Substitutions in a nanobody designed against a Thiothrix DUF4129 protein

The target is a DUF4129 domain-containing protein from Thiothrix, or possibly one domain of it.

Target sequence: MTPRREREALEHQLYRRFCAALAKRGVLREPGDAPGVFAAQAAEALPAVAGVIREFTQVYEGICYAPSADGQQATRRLKALLGKLR

Starting nanobody, numbered sequentially along the chain: QVQLQESGGGLVQAGGSLRLSCAASGQTFGVYLMGWFRQAPGKEREFVALIQVDTGESYYADSVQGRFTISRDNAETTVYLQMNSLKPEDTAVYYCAASPSKRYIPVGFLAYWGQGTQVTVSS

A model of the two together, with the target as the first chain:
Amino acid sequence: MTPRREREALEHQLYRRFCAALAKRGVLREPGDAPGVFAAQAAEALPAVAGVIREFTQVYEGICYAPSADGQQATRRLKALLGKLR
Amino acid sequence: QVQLQESGGGLVQAGGSLRLSCAASGQTFGVYLMGWFRQAPGKEREFVALIQVDTGESYYADSVQGRFTISRDNAETTVYLQMNSLKPEDTAVYYCAASPSKRYIPVGFLAYWGQGTQVTVSS
């Protein structure tokens, strides 16, 4: 059976970029970490950007758990927050 | 309980290379991350490179990606930082660190730190 190609939701793509940005600052996500668990540990490790880390995670979780929200506005905010992590 | 001894620092011209070594001794069981940090005058200590002890996977700051390589020897007692294409901006005191955390190396007493070795890159 040929594997089906499935489009990954934009918020999940942005979350992977968020995790990659933190790895470049020396903070690694364990497989299976819930986003809130990882955010708490990352914010502890990187106090200067803790607010950005927490807000990104809150917006991301909001998209995942409240599908009636304005996803376009939320993903726009995720992109802006990623820019602050450089 | 874990002692880290750094070596290999010095003066080098821009474009040159240096290899830093960090020998770990003592009770190294339970150390999951080893890495390098650096601190330039007037700046905060910043992450350079990290290696996971159990997998050998390595991670780098953007500023050194592609120029620096972290590695471990077969006995797993020494970690190296190969620094190529050095720039004056790489001038700093380089610190080796080791941590029981699987996620990051905390600053301060929750991790083990070396004394630092000076790297100076002249233009």
């Amino acid at each position: 059976m040929t594997p089906r190609r499935e489009r990954e939701a934009l918020e999940h793509q942005l979350y992977r970029r968020f995790c990659a940005a933190l790895a470049k600052r020396g903070v690694l996500r364990e497989p299976g970490d819930a986003p809130g668990v990882f955010a708490a540990q990352a914010a502890e490790a990187l106090p200067a950007v803790a607010g950005v880390i927490r807000e990104f995670t809150q917006v991301y979780e909001g998209i995942c758990y409240a599908p009636s929200a304005d996803g376009q506005q939320a993903t726009r905010r995720l992109k802006a927050l990623l820019g602050k992590l450089r | 309980q874990v002692q880290l001894q750094e070596s290999g620092g010095g003066l080098v011209q821009a474009g040159g290379s240096l290899r830093l070594s960090c020998a770990a001794s003592g009770q190294t069981f339970g150390v999951y991350l080893m890495g390098w940090f650096r601190q330039a005058p007037g700046k905060e200590r910043e992450f350079v490179a990290l290696i996971q002890v159990d997998t050998g996977e390595s991670y780098y700051a953007d500023s050194v990606q592609g120029r620096f390589t972290i590695s471990r020897d077969n006995a797993e007692t020494t970690v190296y930082l190969q620094m190529n294409s050095l720039k004056p901006e790489d001038t700093a005191v380089y610190y080796c660190a080791a941590s029981p955390s699987k996620r990051y190396i905390p600053v301060g007493f929750l991790a083990y730190w070396g004394q630092g070795t000076q790297v100076t890159v002249s233009s």

All structures and binding changes described here are computational predictions, not observations.

Trial 1. Two substitutions are made in the nanobody's CDR3: arginine in place of Pro100, which has no steady target contact, and valine in place of Tyr104, which rests against the target's Val27 and Ala45. The variant ranks far worse than the starting design. It has no reliable bound structure, and the effects of losing the rigid proline and the aromatic ring cannot be separated.

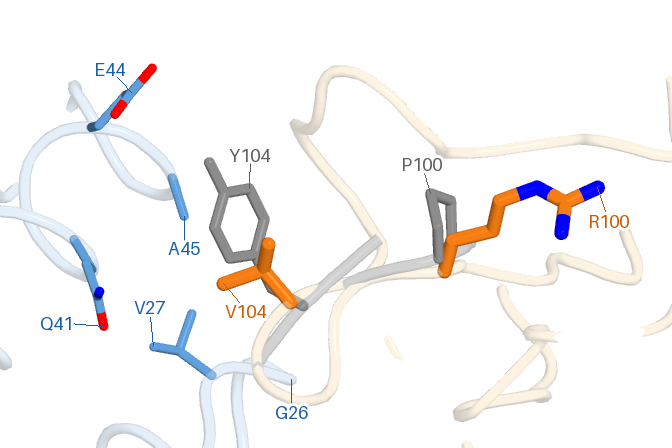
Valine in place of Tyr104 and arginine in place of Pro100, with target Val27, Glu44 and Ala45; in close-ups, old side chains are gray, new ones orange and target residues blue. The close-ups each come from a single predicted structure, whose polar contacts are dashed; only those that persist from model to model count as bonds in the text.

Trial 2. This variant has asparagine in place of Tyr59, a CDR2 residue touching target Ala23 and Leu28, and leucine in place of Tyr104. It is predicted to bind much more weakly, and its placement on the target is uncertain. Both substitutions take a ring away from nonpolar target residues, so either could be responsible.

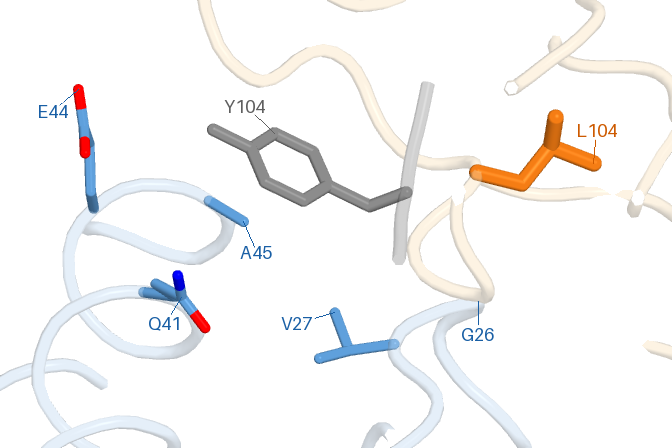
Leucine in place of Tyr104, with target Val27, Glu44 and Ala45.

Trial 3. Valine goes in place of Lys102, a CDR3 residue lying against target Glu30. The result ranks far worse. No dependable complex emerges, but a short, uncharged side chain is plausibly a poor neighbor for an acidic residue.

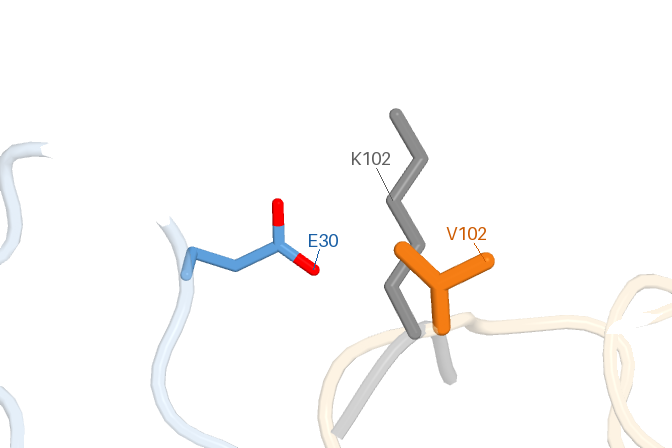
Valine in place of Lys102, laid onto the earlier design's pose, with target Glu30.

Trial 4. In CDR2, arginine is put in place of Gln52, which contacts target Leu28. The variant is predicted to bind more tightly and becomes the working design. Arg52 keeps the Leu28 contact and adds a salt bridge to target Glu30. Arginine probably suits this loop because its aliphatic stem can lie on the leucine while its charged tip reaches the glutamate.

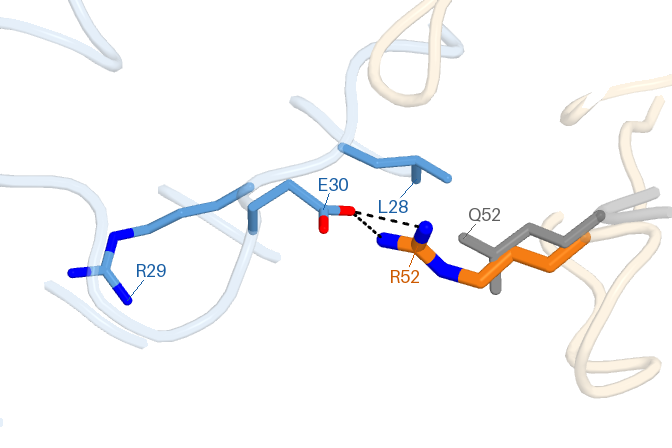
Arginine in place of Gln52, with target Leu28, Arg29 and Glu30.

Trial 5. Arginine is tried in place of Tyr104, the residue against target Val27 and Ala45. This ranks far worse than the working design. The bound arrangement is unresolved, though a flexible, charged side chain is probably a poor replacement for a ring on this nonpolar patch.

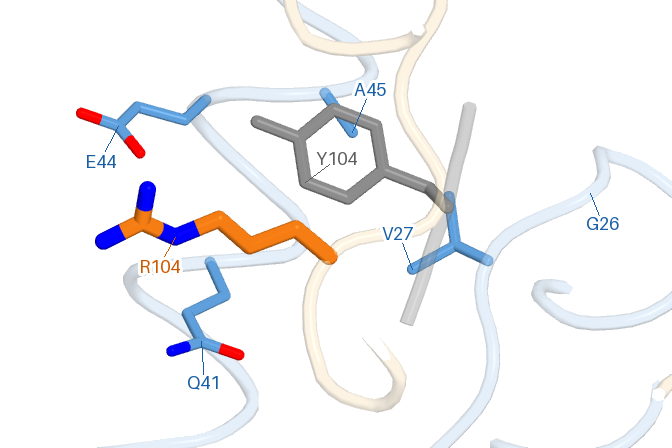
Arginine in place of Tyr104, laid onto the earlier design's pose, with target Val27, Glu44 and Ala45.

Trial 6. The substitutions are alanine in place of Lys102, beside target Glu30, and tyrosine in place of Arg103. Arg103 forms a backbone-to-backbone hydrogen bond with target Leu28, touches Glu30 and Gln41, hydrogen-bonds to Gln41 and makes a salt bridge with Asp33. Predicted binding is much weaker. The variant cannot be placed reliably; lost positive charge near the acidic residues or the bulk of tyrosine could contribute, but neither substitution is isolated.

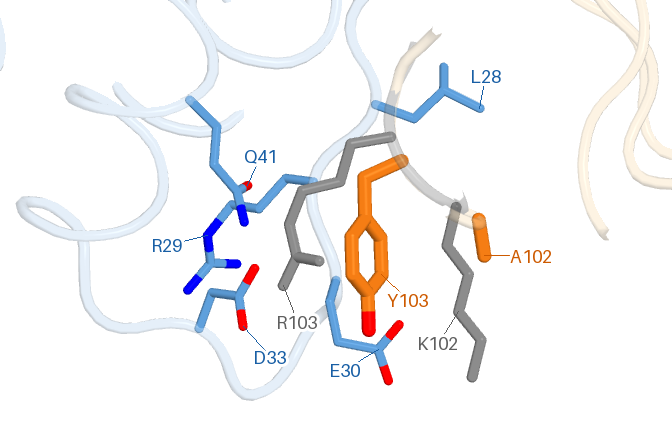
Tyrosine in place of Arg103 and alanine in place of Lys102, with target Leu28, Glu30, Asp33 and Gln41.

Trial 7. Histidine is introduced in place of Arg103, the partner of target Leu28, Glu30, Asp33 and Gln41. The variant ranks better and is carried forward. His103 preserves the backbone bond to Leu28 and still touches Glu30 and Gln41. A hydrogen bond to Asp33 replaces the salt bridge, and the hydrogen bond to Gln41 is lost. Next door, the nanobody's Tyr104 now touches and hydrogen-bonds to target Glu44. The compact histidine may let CDR3 settle closer to that helix, and a salt bridge at position 103 appears dispensable.

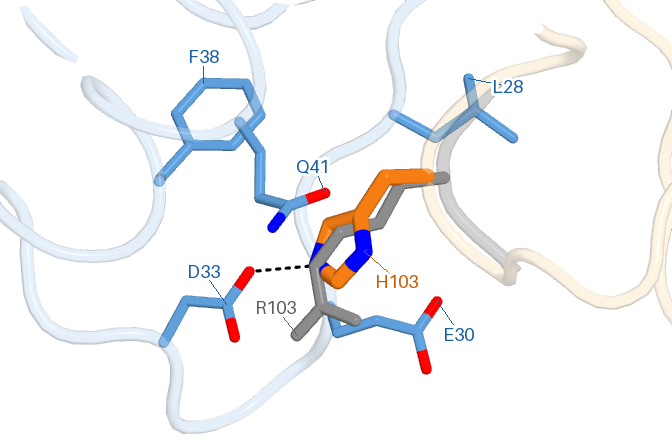
Histidine in place of Arg103, with target Leu28, Glu30, Asp33 and Gln41.

Trial 8. Valine is now tested alone in place of Tyr104, which contacts target Val27, Glu44 and Ala45. The variant is predicted to bind far more weakly. Val104 still touches Val27 and Ala45 but loses Glu44, and a new hydrogen bond from His103 to target Gln41 does not compensate. Nonpolar contact alone seems insufficient, with the reach and hydroxyl of tyrosine likely mattering as well.

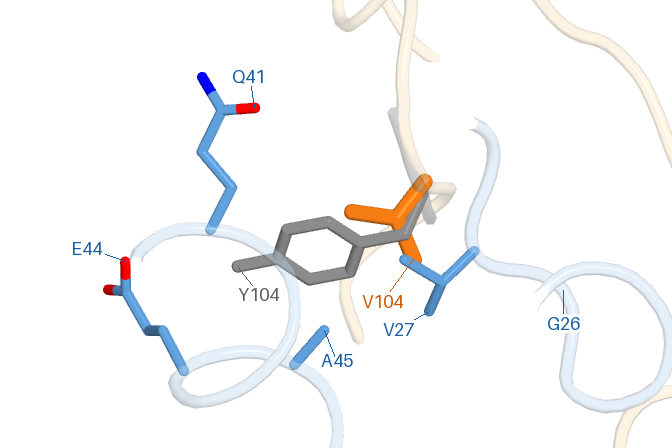
Valine in place of Tyr104, with target Val27, Glu44 and Ala45.

Trial 9. Phenylalanine goes in place of Leu50, a CDR2 residue seated on target Gly26 and Leu28. The design ranks much worse. It yields no trustworthy complex. Glycine lets a partner approach the target backbone closely, so the larger ring may crowd a spot that leucine already fills.

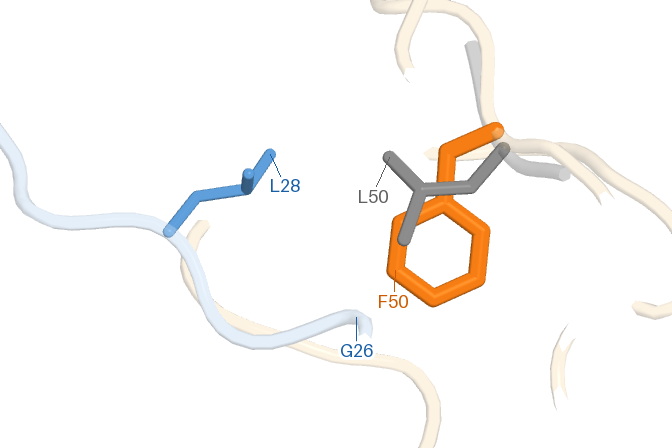
Phenylalanine in place of Leu50, with target Gly26 and Leu28.

Trial 10. The variant carries tryptophan in place of Arg52, which touches target Leu28 and pairs with Glu30, and arginine in place of Lys102, also next to Glu30. Much weaker binding is predicted. The binding mode is uncertain. Tryptophan cannot form the salt bridge, whereas position 102 keeps its charge, but the two effects are not separated.

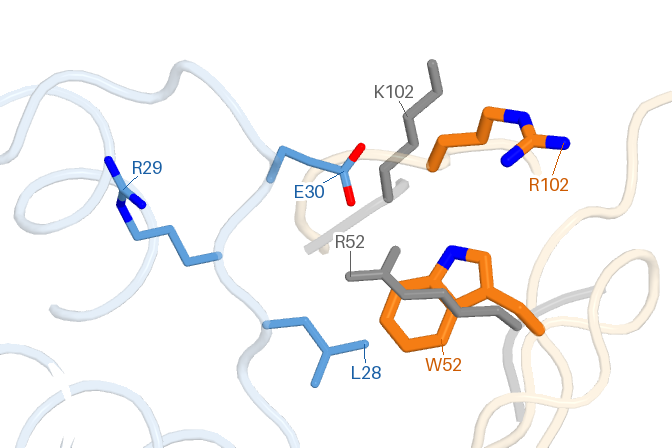
Tryptophan in place of Arg52 and arginine in place of Lys102, laid onto the earlier design's pose, with target Leu28, Arg29 and Glu30.

Trial 11. Arginine in place of Lys102, at target Glu30, is combined with glutamine in place of Tyr104, at Val27, Glu44 and Ala45. The pair ranks far worse. Arg102 stays against Glu30 and His103 gains packing against target Asp33, but Gln104 retains only Ala45. The lost contacts point toward position 104, although this trial cannot establish that.

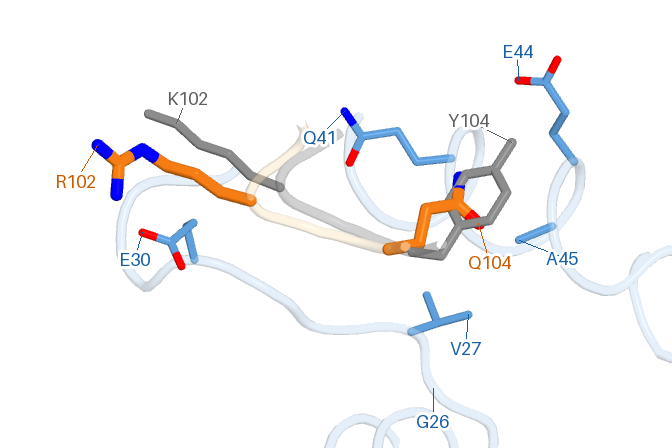
Glutamine in place of Tyr104 and arginine in place of Lys102, with target Val27, Glu30, Glu44 and Ala45.

Trial 12. Tryptophan is put in place of Tyr104, which spans target Val27 and Ala45 and hydrogen-bonds to Glu44. This variant is predicted to bind much more weakly. No clear bound structure results. Aromatic character is evidently not enough, and the site probably depends on the particular size and hydroxyl position of tyrosine.

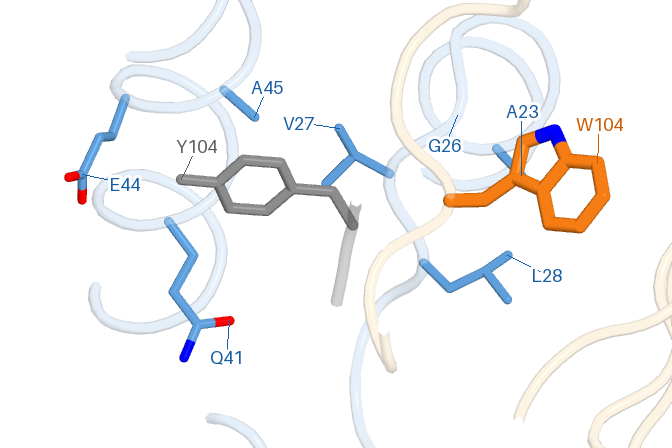
Tryptophan in place of Tyr104, with target Val27, Glu44 and Ala45.

Trial 13. Proline is tried in place of Arg52, the partner of target Leu28 and Glu30. It ranks far worse. The complex is poorly defined, but proline has neither the length nor the charge to pair with Glu30, and it may also distort the CDR2 backbone.

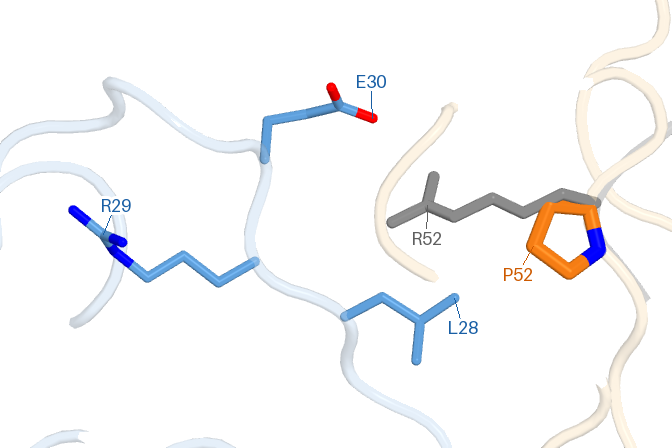
Proline in place of Arg52, with target Leu28, Arg29 and Glu30.

Trial 14. Alanine goes in place of Leu110, a CDR3 residue without steady target contact. Tighter binding is predicted, and the substitution joins the working design. Ala110 also stays off the target, so contacts do not explain the gain. An indirect effect on the shape of the loop is possible.

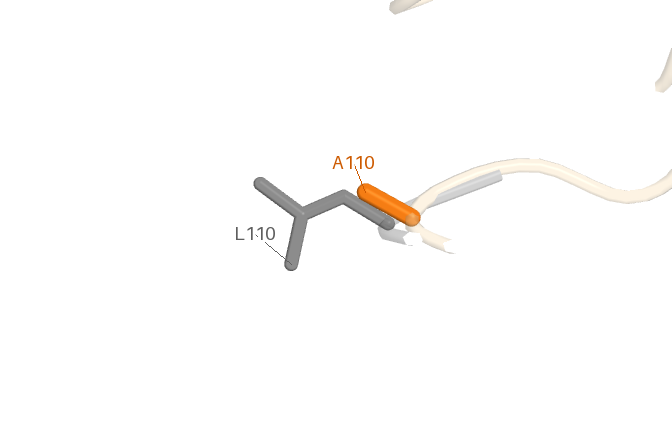
Alanine in place of Leu110, with no target residue close enough to be drawn.

Trial 15. Arginine in place of Lys102, against target Glu30, is paired with serine in place of Phe109, a CDR3 residue with no lasting target contact. The variant ranks better, and both substitutions are kept. Arg102 touches Glu30 as lysine did, and Ser109 makes no steady contact. The contacts offer no explanation, and neither substitution can be credited alone. Arginine is at least tolerated at position 102, suggesting that its partner substitutions caused the losses in trials 10 and 11.

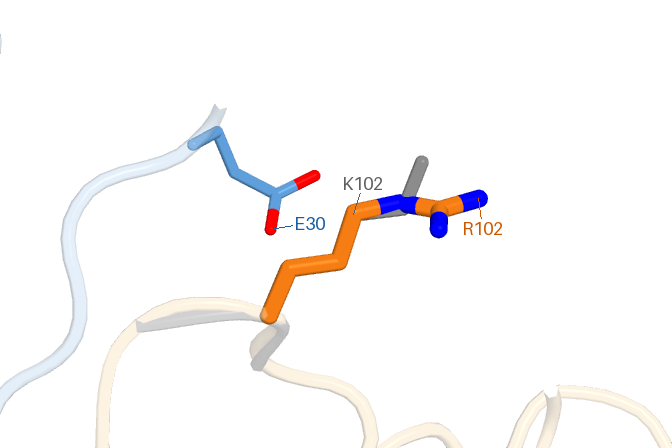
Arginine in place of Lys102, with target Glu30.

Trial 16. Methionine is put in place of Arg52, which touches target Leu28, pairs with Glu30 and by now also hydrogen-bonds to the backbone of Arg29. The variant is predicted to bind far more weakly. Met52 keeps only the Leu28 contact. In CDR3, His103 gains hydrogen bonds to target Gln41 and the Leu28 backbone but loses its bond to Asp33, and Tyr104 leaves Glu44. Methionine mimics the stem of arginine without its charged tip, which suggests that the tip both secures the target loop and helps position the rest of the interface.

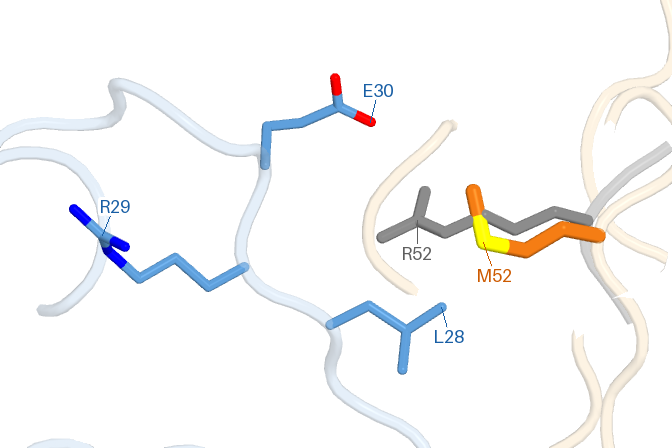
Methionine in place of Arg52, with target Leu28, Arg29 and Glu30.

The best design is that of trial 15, carrying Arg52, Arg102, His103, Ser109 and Ala110. It ranks far better than the starting nanobody, and its interface is predicted with confidence.

Final sequence: QVQLQESGGGLVQAGGSLRLSCAASGQTFGVYLMGWFRQAPGKEREFVALIRVDTGESYYADSVQGRFTISRDNAETTVYLQMNSLKPEDTAVYYCAASPSRHYIPVGSAAYWGQGTQVTVSS

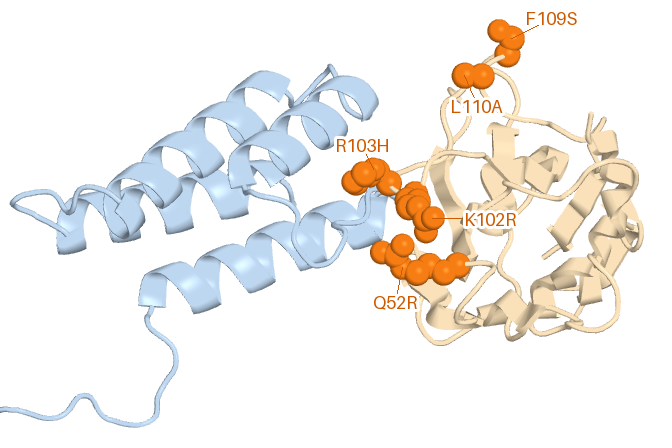
The final complex, with the target pale blue, the nanobody pale orange and side chains that differ from the start as orange spheres.

The predictions favor a binder that covers the target's Gly26 to Glu30 loop and the flanking helices. At nanobody position 52 they favor arginine, which lies on target Leu28 and reaches Glu30 and the Arg29 backbone. Position 102 suits a long, basic side chain beside Glu30. At 103, histidine is preferred to arginine, hydrogen-bonding to Asp33 while its backbone pairs with Leu28. Position 104 favors tyrosine, which covers Val27 and Ala45 and hydrogen-bonds to Glu44, and position 50 favors leucine over phenylalanine.

The nanobody's Tyr59, on target Ala23 and Leu28, also contributes to the interface but is never varied alone. Framework residues Phe47, against target Lys24, Arg25 and Gly26, and Asp62, in a salt bridge with Lys24, are untested. Small side chains at 109 and 110 accompany better rankings without steady target contact, though only Ala110 is tested alone. The predictions argue against replacing Tyr104, enlarging Leu50 or removing the positive charge at 52 or 102.